Q: The target is a bacterial anti-sigma factor antagonist, with this sequence: MTNYQSRLRIKKVDDVTRVEFIDRNILDEGNIQAIGEEITDLIDQETVPKLLISFANVDHLSSSALGTLITISRRVKNRGGELRLSDIDPQIYDVFVITRLNKIFDIHETSEDAIKSFQA

The starting binder is an antibody Fv: VH: QVQLVESGGGVVQPGRSLRLSCAASGFTFSKYAMHWVRQAPGKGLEWVAIILHIGNDQYYADSVKGRFTISRDNSKNTLHLQMNSLRAEDTAIYYCARAGTDKEDDPSVSVLFVWGQGTTVTVSS VL: QSVLTQPPSVSEAPRQRVTISCSGSSSNIGLFDVNWYQQFPGKAPKLLIYYDDERPSGVSDRFSGSKSGTSASLAISGLQSEDEAYYYCAAGGNNPFVIVFGGGTKLTVL

The predicted pose of the binder on its target:
């Protein structure tokens, strides 16, 4: 049986939940709410969530996607957890800079670096 | 000299439309996000809309969404606000504002460093 | 509503210090920088403080900003009659491109 409704690839690495997006356009307006709910469910399954969101294959972020990331960050922090972002294409990273979200999020170049950062 | 000059204000009846313009000079217009901010008589500042420096990304206050359209023409260094279905509560001075800080290369879109002097819109019967 | 709350007015004698508060929430001031604007009657606003505590070139060091948790403050020392104006705080919200203004505070120098 295939769960084709999920839009995320989820993998545990040690105690870190790593989330990847399946399609390049998965963060468009039509998918944002569903993706946000799925990630929220992952957060709520853990007492102290350690979450990594990889932006590999993501080539555009809408304002709705950015707002969803802010909500996710707040929910993880409220549970005493930690959030890392990784693999952000330079053009997309510029959006984080102009909104100063690069000051809010803990951003790493690669997923491997991000995973190591949970141990510091 | 960095300057923003608004125009197009006036007196209109409810339900009508107006188009505001803002002429920019003294800076590289295409590098900056641009905003409209309004102020009703005797009231505080209310943010209206932003357009990013790549002209297809626009965001609006809930009070104007669906009625107002922000746009820009980088070849003419102009910002516009198309205001449709005007209501009495849209009566205000409308300011054009450029994002950024006193530091020329600051990429901020949410700090409003340069302001015009405003153009007045009055919506009344 | 995501409203930044400021006192409607504050007053203080010349040469004294006054603070203007700006109260918000974890979804605005708790996440985003606070900026402050000064507005004289009949004039456009002017950027006074950005990124919580930074002054643009040309703004006196009598003006200072600070933030703690979900509240921000503008402090004005050595009050002068020329400081009589309206003062507005501003911050982002859940949409980082949106700006939310406080209701404004009228400063009177007695």
């Amino acid at each position: 049986m295939t769960n084709y409704q999920s839009r995320l690839r989820i993998k545990k690495v040690d105690d870190v939940t790593r989330v990847e997006f399946i399609d390049r356009n998965i963060l468009d307006e039509g998918n944002i709410q569903a993706i946000g709910e799925e990630i929220t469910d992952l957060i709520d399954q853990e007492t102290v969530p350690k979450l990594l969101i990889s932006f590999a294959n993501v080539d555009h972020l809408s304002s709705s996607a950015l707002g969803t990331l802010i909500t996710i960050s707040r929910r993880v922090k409220n549970r005493g957890g930690e959030l890392r972002l990784s693999d952000i294409d330079p053009q997309i990273y510029d959006v984080f800079v102009i909104t100063r979200l690069n000051k809010i999020f803990d951003i790493h170049e690669t997923s491997e670096d991000a995973i190591k950062s949970f141990q510091a | 000299q960095v300057q923003l000059v608004e125009s197009g204000g006036g007196v209109v009846q409810p339900g009508r439309s107006l188009r505001l313009s803002c002429a920019a000079s003294g800076f590289t217009f295409s590098k900056y996000a641009m905003h409209w901010v309004r102020q009703a008589p005797g009231k505080g500042l209310e943010w209206v809309a932003i357009i990013l420096h790549i002209g297809n990304d626009q965001y609006y206050a809930d009070s104007v969404k669906g009625r107002f359209t922000i746009s820009r023409d980088n070849s003419k260094n102009t910002l516009h606000l198309q205001m449709n279905s005007l209501r009495a509560e849209d009566t205000a001075i409308y300011y054009c504002a450029r994002a950024g800080t006193d530091k020329e290369d600051d990429p901020s879109v949410s700090v409003l460093f340069v302001w015009g002097q405003g153009t007045t819109v009055t919506v009344s019967s | 509503q995501s409203v930044l709350t400021q006192p409607p007015s504050v007053s203080e004698a010349p040469r004294q210090r006054v603070t203007i508060s700006c109260s918000g929430s974890s979804s605005n001031i708790g996440l985003f920088d606070v900026n402050w604007y000064q507005q004289f009657p009949g004039k456009a606003p002017k950027l006074l403080i950005y990124y919580d505590d930074e002054r643009p070139s040309g703004v006196s060091d009598r003006f200072s900003g600070s933030k703690s948790g979900t509240s921000a403050s503008l402090a004005i020392s050595g009050l002068q009659s020329e400081d009589e104006a309206y003062y507005y705080c501003a911050a982002g919200g859940n949409n980082p491109f949106v700006i939310v203004f406080g209701g404004g505070t009228k400063l009177t120098v007695l």

Where do the two meet?

A: At a mostly helical site. With each chain numbered sequentially, not by an antibody convention, light-chain L31, F32, P96 and F97 cover a largely nonpolar patch formed by target S63, L66, I70, T99, L101 and I104. Light-chain D33 and Y51 meet R100 in a target loop, and light-chain N94 hydrogen-bonds to target R74. Heavy-chain Y59 rests on target S63, while heavy-chain P107 and V109 lie against target I98.

All structures and outcomes here are computed, so each verdict reflects a predicted interface and no laboratory measurement. Each mutant is compared with its parent, the best design up to that point.

Q: What does heavy-chain P107K do? That proline, in CDR-H3, sits against target V97 and I98.

A: It is predicted to be advantageous, and this mutant becomes the parent. The lysine only grazes target I98, and light-chain N94 loses its hydrogen bond to target R74, so the contacts do not explain the gain.

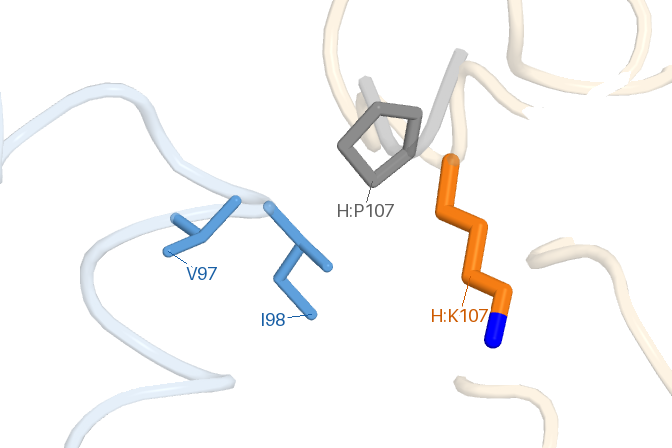
Heavy-chain P107K is shown beside target V97 and I98, with the old side chain gray, the new one orange and target residues blue. Each close-up shows one of several predicted models, with close polar atoms joined by dashes; the text follows the consensus of the predictions, so the two can differ.

Q: What about light-chain Y51E together with F97D? The tyrosine in CDR-L2 leans on target R100, and the phenylalanine in CDR-L3 covers target S63, L66 and T99.

A: The pair is predicted to be severely damaging, and the parent stays. The mutant cannot be placed reliably on the target, so there are no new contacts to read. A carboxylate is probably costly to bury beside target L66, but two aromatic rings disappear at once, and neither mutation can be blamed alone.

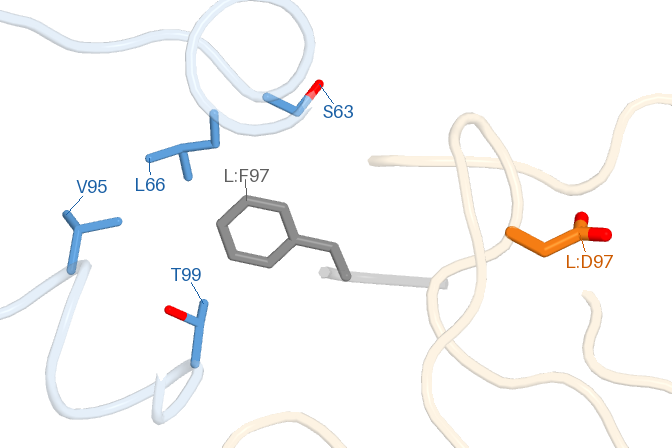
Light-chain F97D is shown with target S63, L66, V95 and T99, with the mutant laid onto the parent's pose.

Q: Suppose light-chain F97E is paired with heavy-chain V109G. The phenylalanine has those same contacts, while the CDR-H3 valine touches target I98 and T99 in this parent and shares a backbone-to-backbone hydrogen bond with I98.

A: This too is predicted to be severely damaging, and it is dropped. No trustworthy arrangement of the complex emerges. Glycine removes a nonpolar side chain and may loosen the loop, while glutamate brings charge to a greasy patch. Either or both could be responsible.

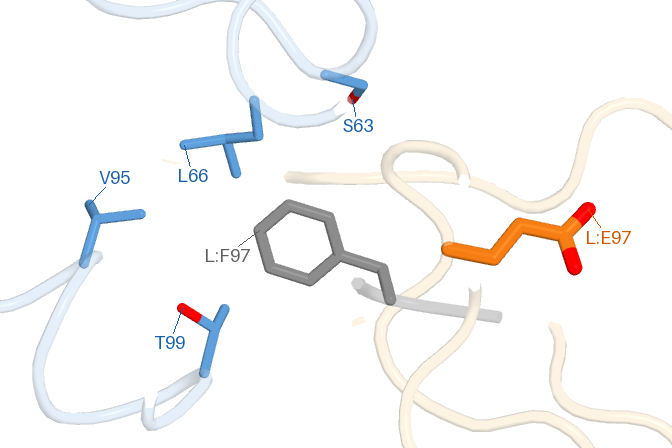
Light-chain F97E appears among target S63, L66, V95 and T99.

Q: Heavy-chain S108, also in CDR-H3, just brushes target I98. How does S108I fare?

A: It is predicted to be tolerated, leaving things about level, so the parent keeps its serine. The isoleucine reaches target T99 and R100, but neighboring heavy-chain V109 loses contact with T99. The added bulk may simply trade one contact for another.

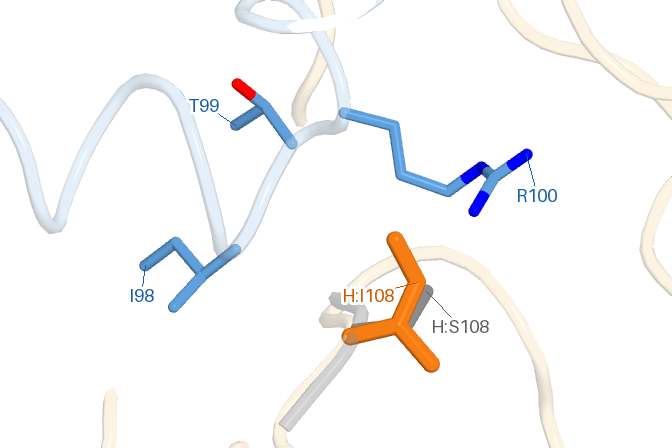
Heavy-chain S108I is drawn with target I98, T99 and R100.

Q: And heavy-chain V109T by itself, replacing the valine that lies against target I98 and T99?

A: That mutation is predicted to be damaging, and the valine stays. Threonine keeps the backbone hydrogen bond and the packing with target I98, and even adds a hydrogen bond to that residue's backbone, but it no longer rests on target T99. The two side chains are similar in shape, which suggests that this spot prefers a nonpolar one. A new hydrogen bond may not repay the cost of taking a hydroxyl out of water.

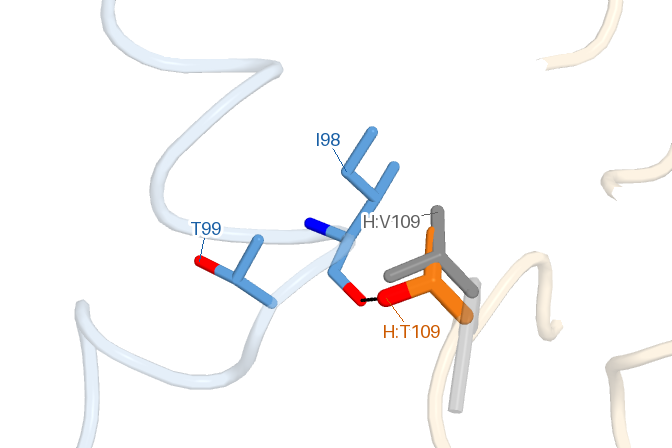
Heavy-chain V109T is shown next to target I98 and T99.

Q: In CDR-H2, heavy-chain Y59 rests on target S63. What happens with Y59L?

A: Leucine is predicted to be tolerated, with no real change, and is not carried forward. It makes only glancing contact with target S63, so the ring's packing against that small polar residue probably contributes little.

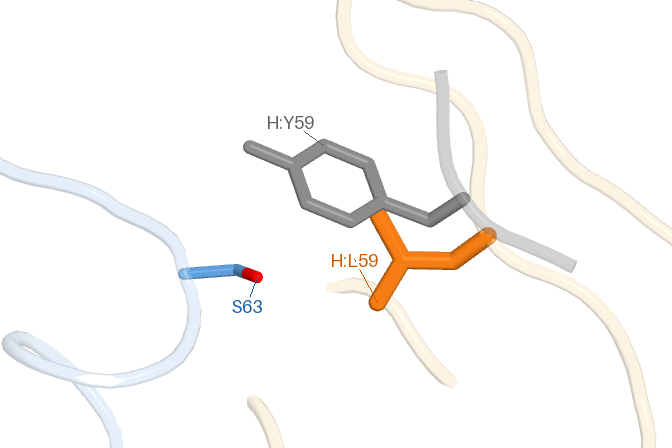
Heavy-chain Y59L is drawn beside target S63.

Q: How about light-chain D33E with G92T? The CDR-L1 aspartate lies against target R100 and forms a salt bridge with it, and the CDR-L3 glycine has no consistent contact with the target.

A: Together they are predicted to be advantageous, and both enter the parent. Glutamate keeps the salt bridge to target R100 without the close packing, and threonine makes no lasting target contact either. The longer acid may meet the arginine at a better angle, or threonine may steady its loop, but their contributions cannot be separated.

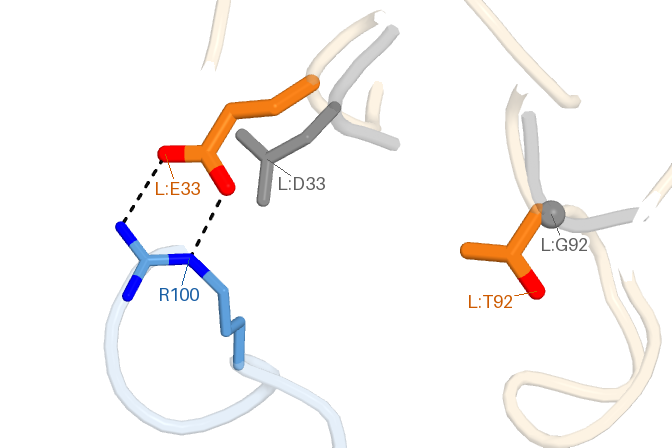
Light-chain D33E and G92T are shown with target R100.

Q: Back in CDR-H3, what comes of heavy-chain D106E plus K107Y? The aspartate has no regular partner on the target, and the lysine skims target I98.

A: The combination is predicted to be strongly damaging, so neither is kept. Glutamate only just reaches target R100, and tyrosine skims target I98 much as lysine does. Such small contact changes do not account for so large a loss. An altered loop shape or the missing positive charge might matter, though both are guesses.

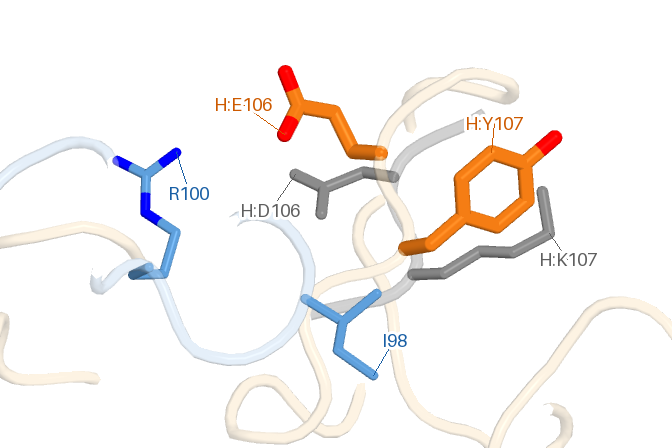
Heavy-chain D106E and K107Y appear with target I98 and R100.

Q: What if light-chain F97G is made alone, taking the ring away from target S63, L66 and T99?

A: It is predicted to be severely damaging, and the parent is unchanged. Glycine has no stable contact with the target. Since this single mutation adds no charge, losing the ring appears to be enough to undermine the interface, perhaps along with the extra flexibility glycine gives the loop.

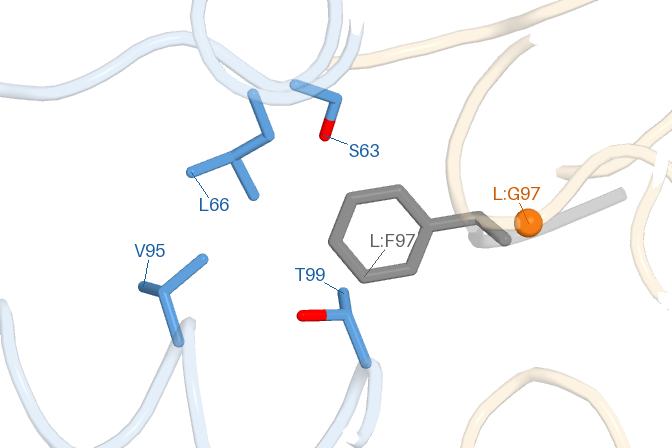
Light-chain F97G is shown with target S63, L66, V95 and T99.

Q: Light-chain E33 now makes the salt bridge to target R100. What does E33Y do?

A: Tyrosine here is predicted to be damaging, so glutamate remains. The ring lies against target R100, but the salt bridge is gone, and light-chain L31 loses its contact with target I104. The arginine seems better served by an opposite charge at this position than by packing alone.

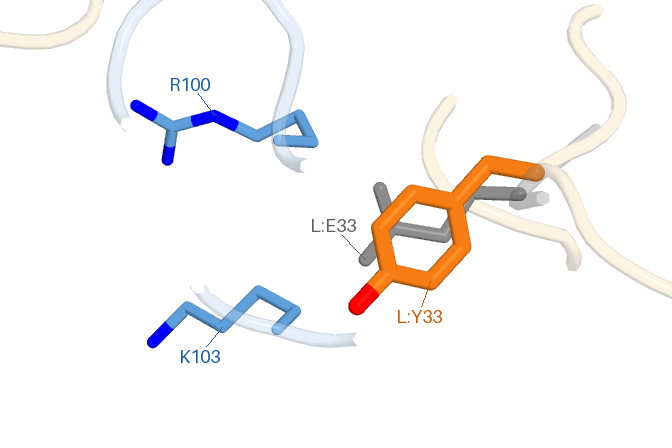
Light-chain E33Y is drawn with target R100 and K103.

Q: What about heavy-chain H53R? That CDR-H2 histidine makes no sustained contact with the target.

A: The swap is predicted to be tolerated, essentially neutral, and is not adopted. Arginine finds no steady partner either, probably because the position lies outside the working interface.

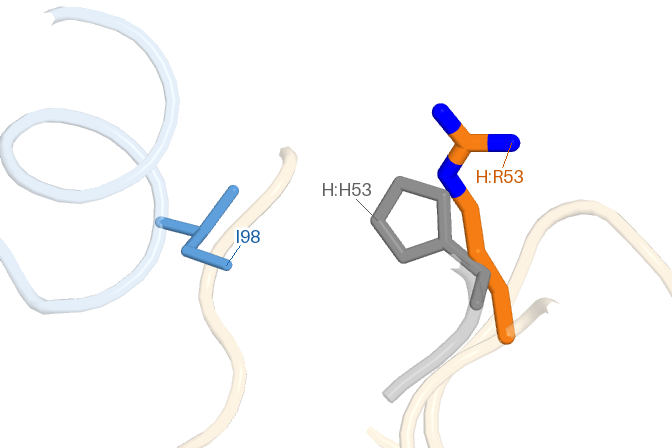
Heavy-chain H53R is shown with target I98.

Q: Light-chain L31, in CDR-L1, touches target R74 and I104 in the current parent. How does L31F turn out?

A: It is predicted to be advantageous, making this mutant the new parent. Phenylalanine keeps those contacts and extends to target I70, S73 and F105. The larger, flat side chain likely covers nonpolar surface that leucine leaves open, and since it is the only mutation, the gain belongs to it.

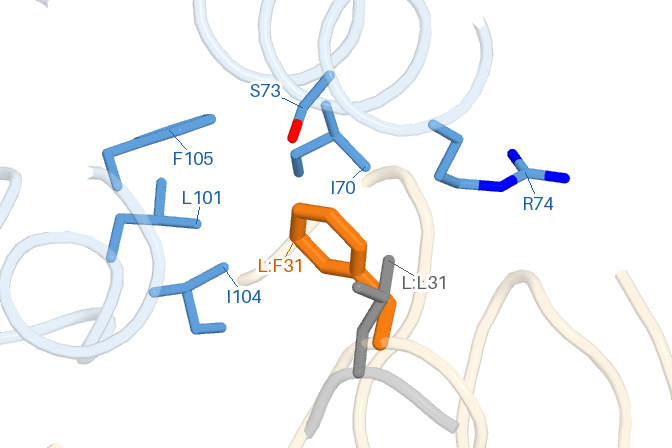
Light-chain L31F appears among target I70, S73, R74, L101, I104 and F105.

Q: And light-chain F97L, which puts leucine where the ring meets target S63, L66 and T99?

A: That is predicted to be damaging, and phenylalanine stays. Leucine only brushes target S63 and T99 and loses target L66. Elsewhere, light-chain E33 gains packing against target R100 and light-chain Y51 gains a hydrogen bond to it, while light-chain F31 slips off target F105. The loss is milder than glycine's against its own parent, which suggests that a nonpolar side chain helps here but needs the ring's size and shape to fill the space.

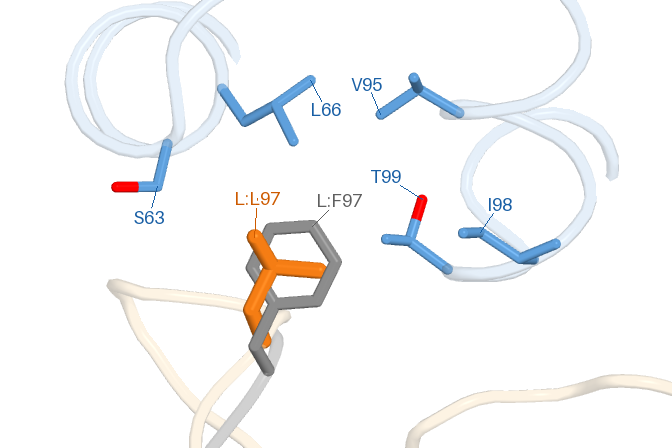
Light-chain F97L is drawn with target S63, L66, V95, I98 and T99.

Q: Next door in CDR-L3, light-chain P96 sits against target L66 and T99. What does P96S do?

A: Serine is predicted to be severely damaging, so the proline is retained. The modelled complex is too uncertain for contacts to be assigned. Proline offers a nonpolar surface and restrains the backbone, possibly positioning light-chain F97, and a small, polar serine may do neither job.

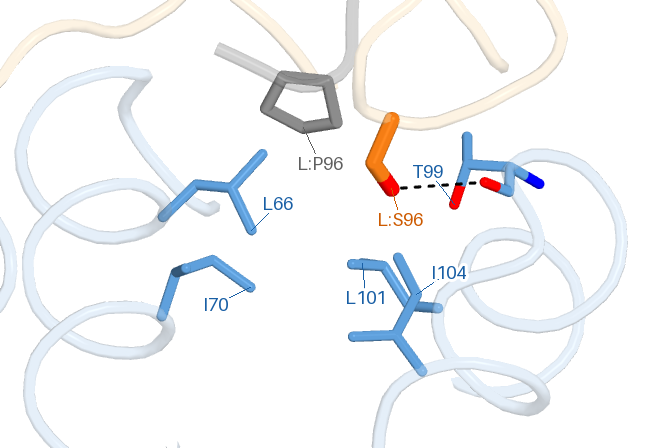
Light-chain P96S is shown with target L66, I70, T99, L101 and I104.

Q: Which design comes out best overall?

A: The one carrying heavy-chain P107K and light-chain L31F, D33E and G92T. It is predicted to be far better than the starting design, and its interface is modelled with confidence, though whether it really binds is unknown. Its sequence is: VH: QVQLVESGGGVVQPGRSLRLSCAASGFTFSKYAMHWVRQAPGKGLEWVAIILHIGNDQYYADSVKGRFTISRDNSKNTLHLQMNSLRAEDTAIYYCARAGTDKEDDKSVSVLFVWGQGTTVTVSS VL: QSVLTQPPSVSEAPRQRVTISCSGSSSNIGFFEVNWYQQFPGKAPKLLIYYDDERPSGVSDRFSGSKSGTSASLAISGLQSEDEAYYYCAATGNNPFVIVFGGGTKLTVL

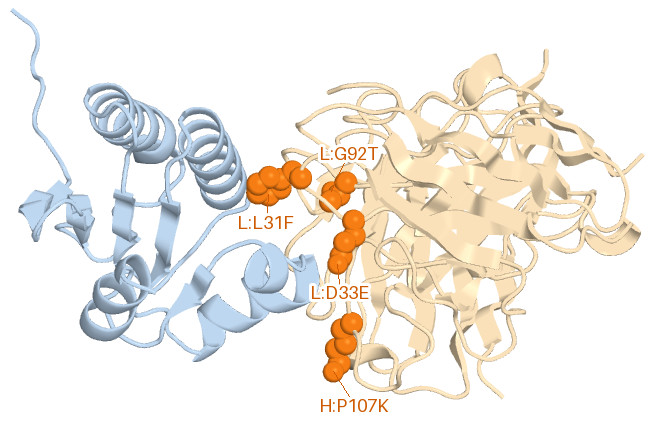
The whole final complex is shown with the target pale blue, the binder pale orange and the side chains that differ from the start as orange spheres.

Q: So what does this target want from a binder?

A: The predictions favor broad nonpolar coverage of its helical patch. That means light-chain P96 and F97 over target L66 and T99, and an aromatic ring at light-chain 31 reaching from target I70 to I104 and F105. Light-chain F32 shares that surface, though no mutant tests it. They also favor an acid at light-chain 33 to pair with target R100, with light-chain Y51 alongside, and a nonpolar valine at heavy-chain 109, whose backbone hydrogen-bonds to target I98. Lysine is preferred to proline at heavy-chain 107 for unclear reasons, and light-chain E33 and T92 are supported over the starting residues only as a pair.

The mutations tried at heavy-chain 53, 59 and 108 make little predicted difference, but sparse contact does not guarantee freedom, as the paired change at heavy-chain 106 and 107 shows. Above all, the predictions argue against giving up the salt bridge to target R100, and against smaller or more polar side chains at light-chain 96 and 97 or heavy-chain 109.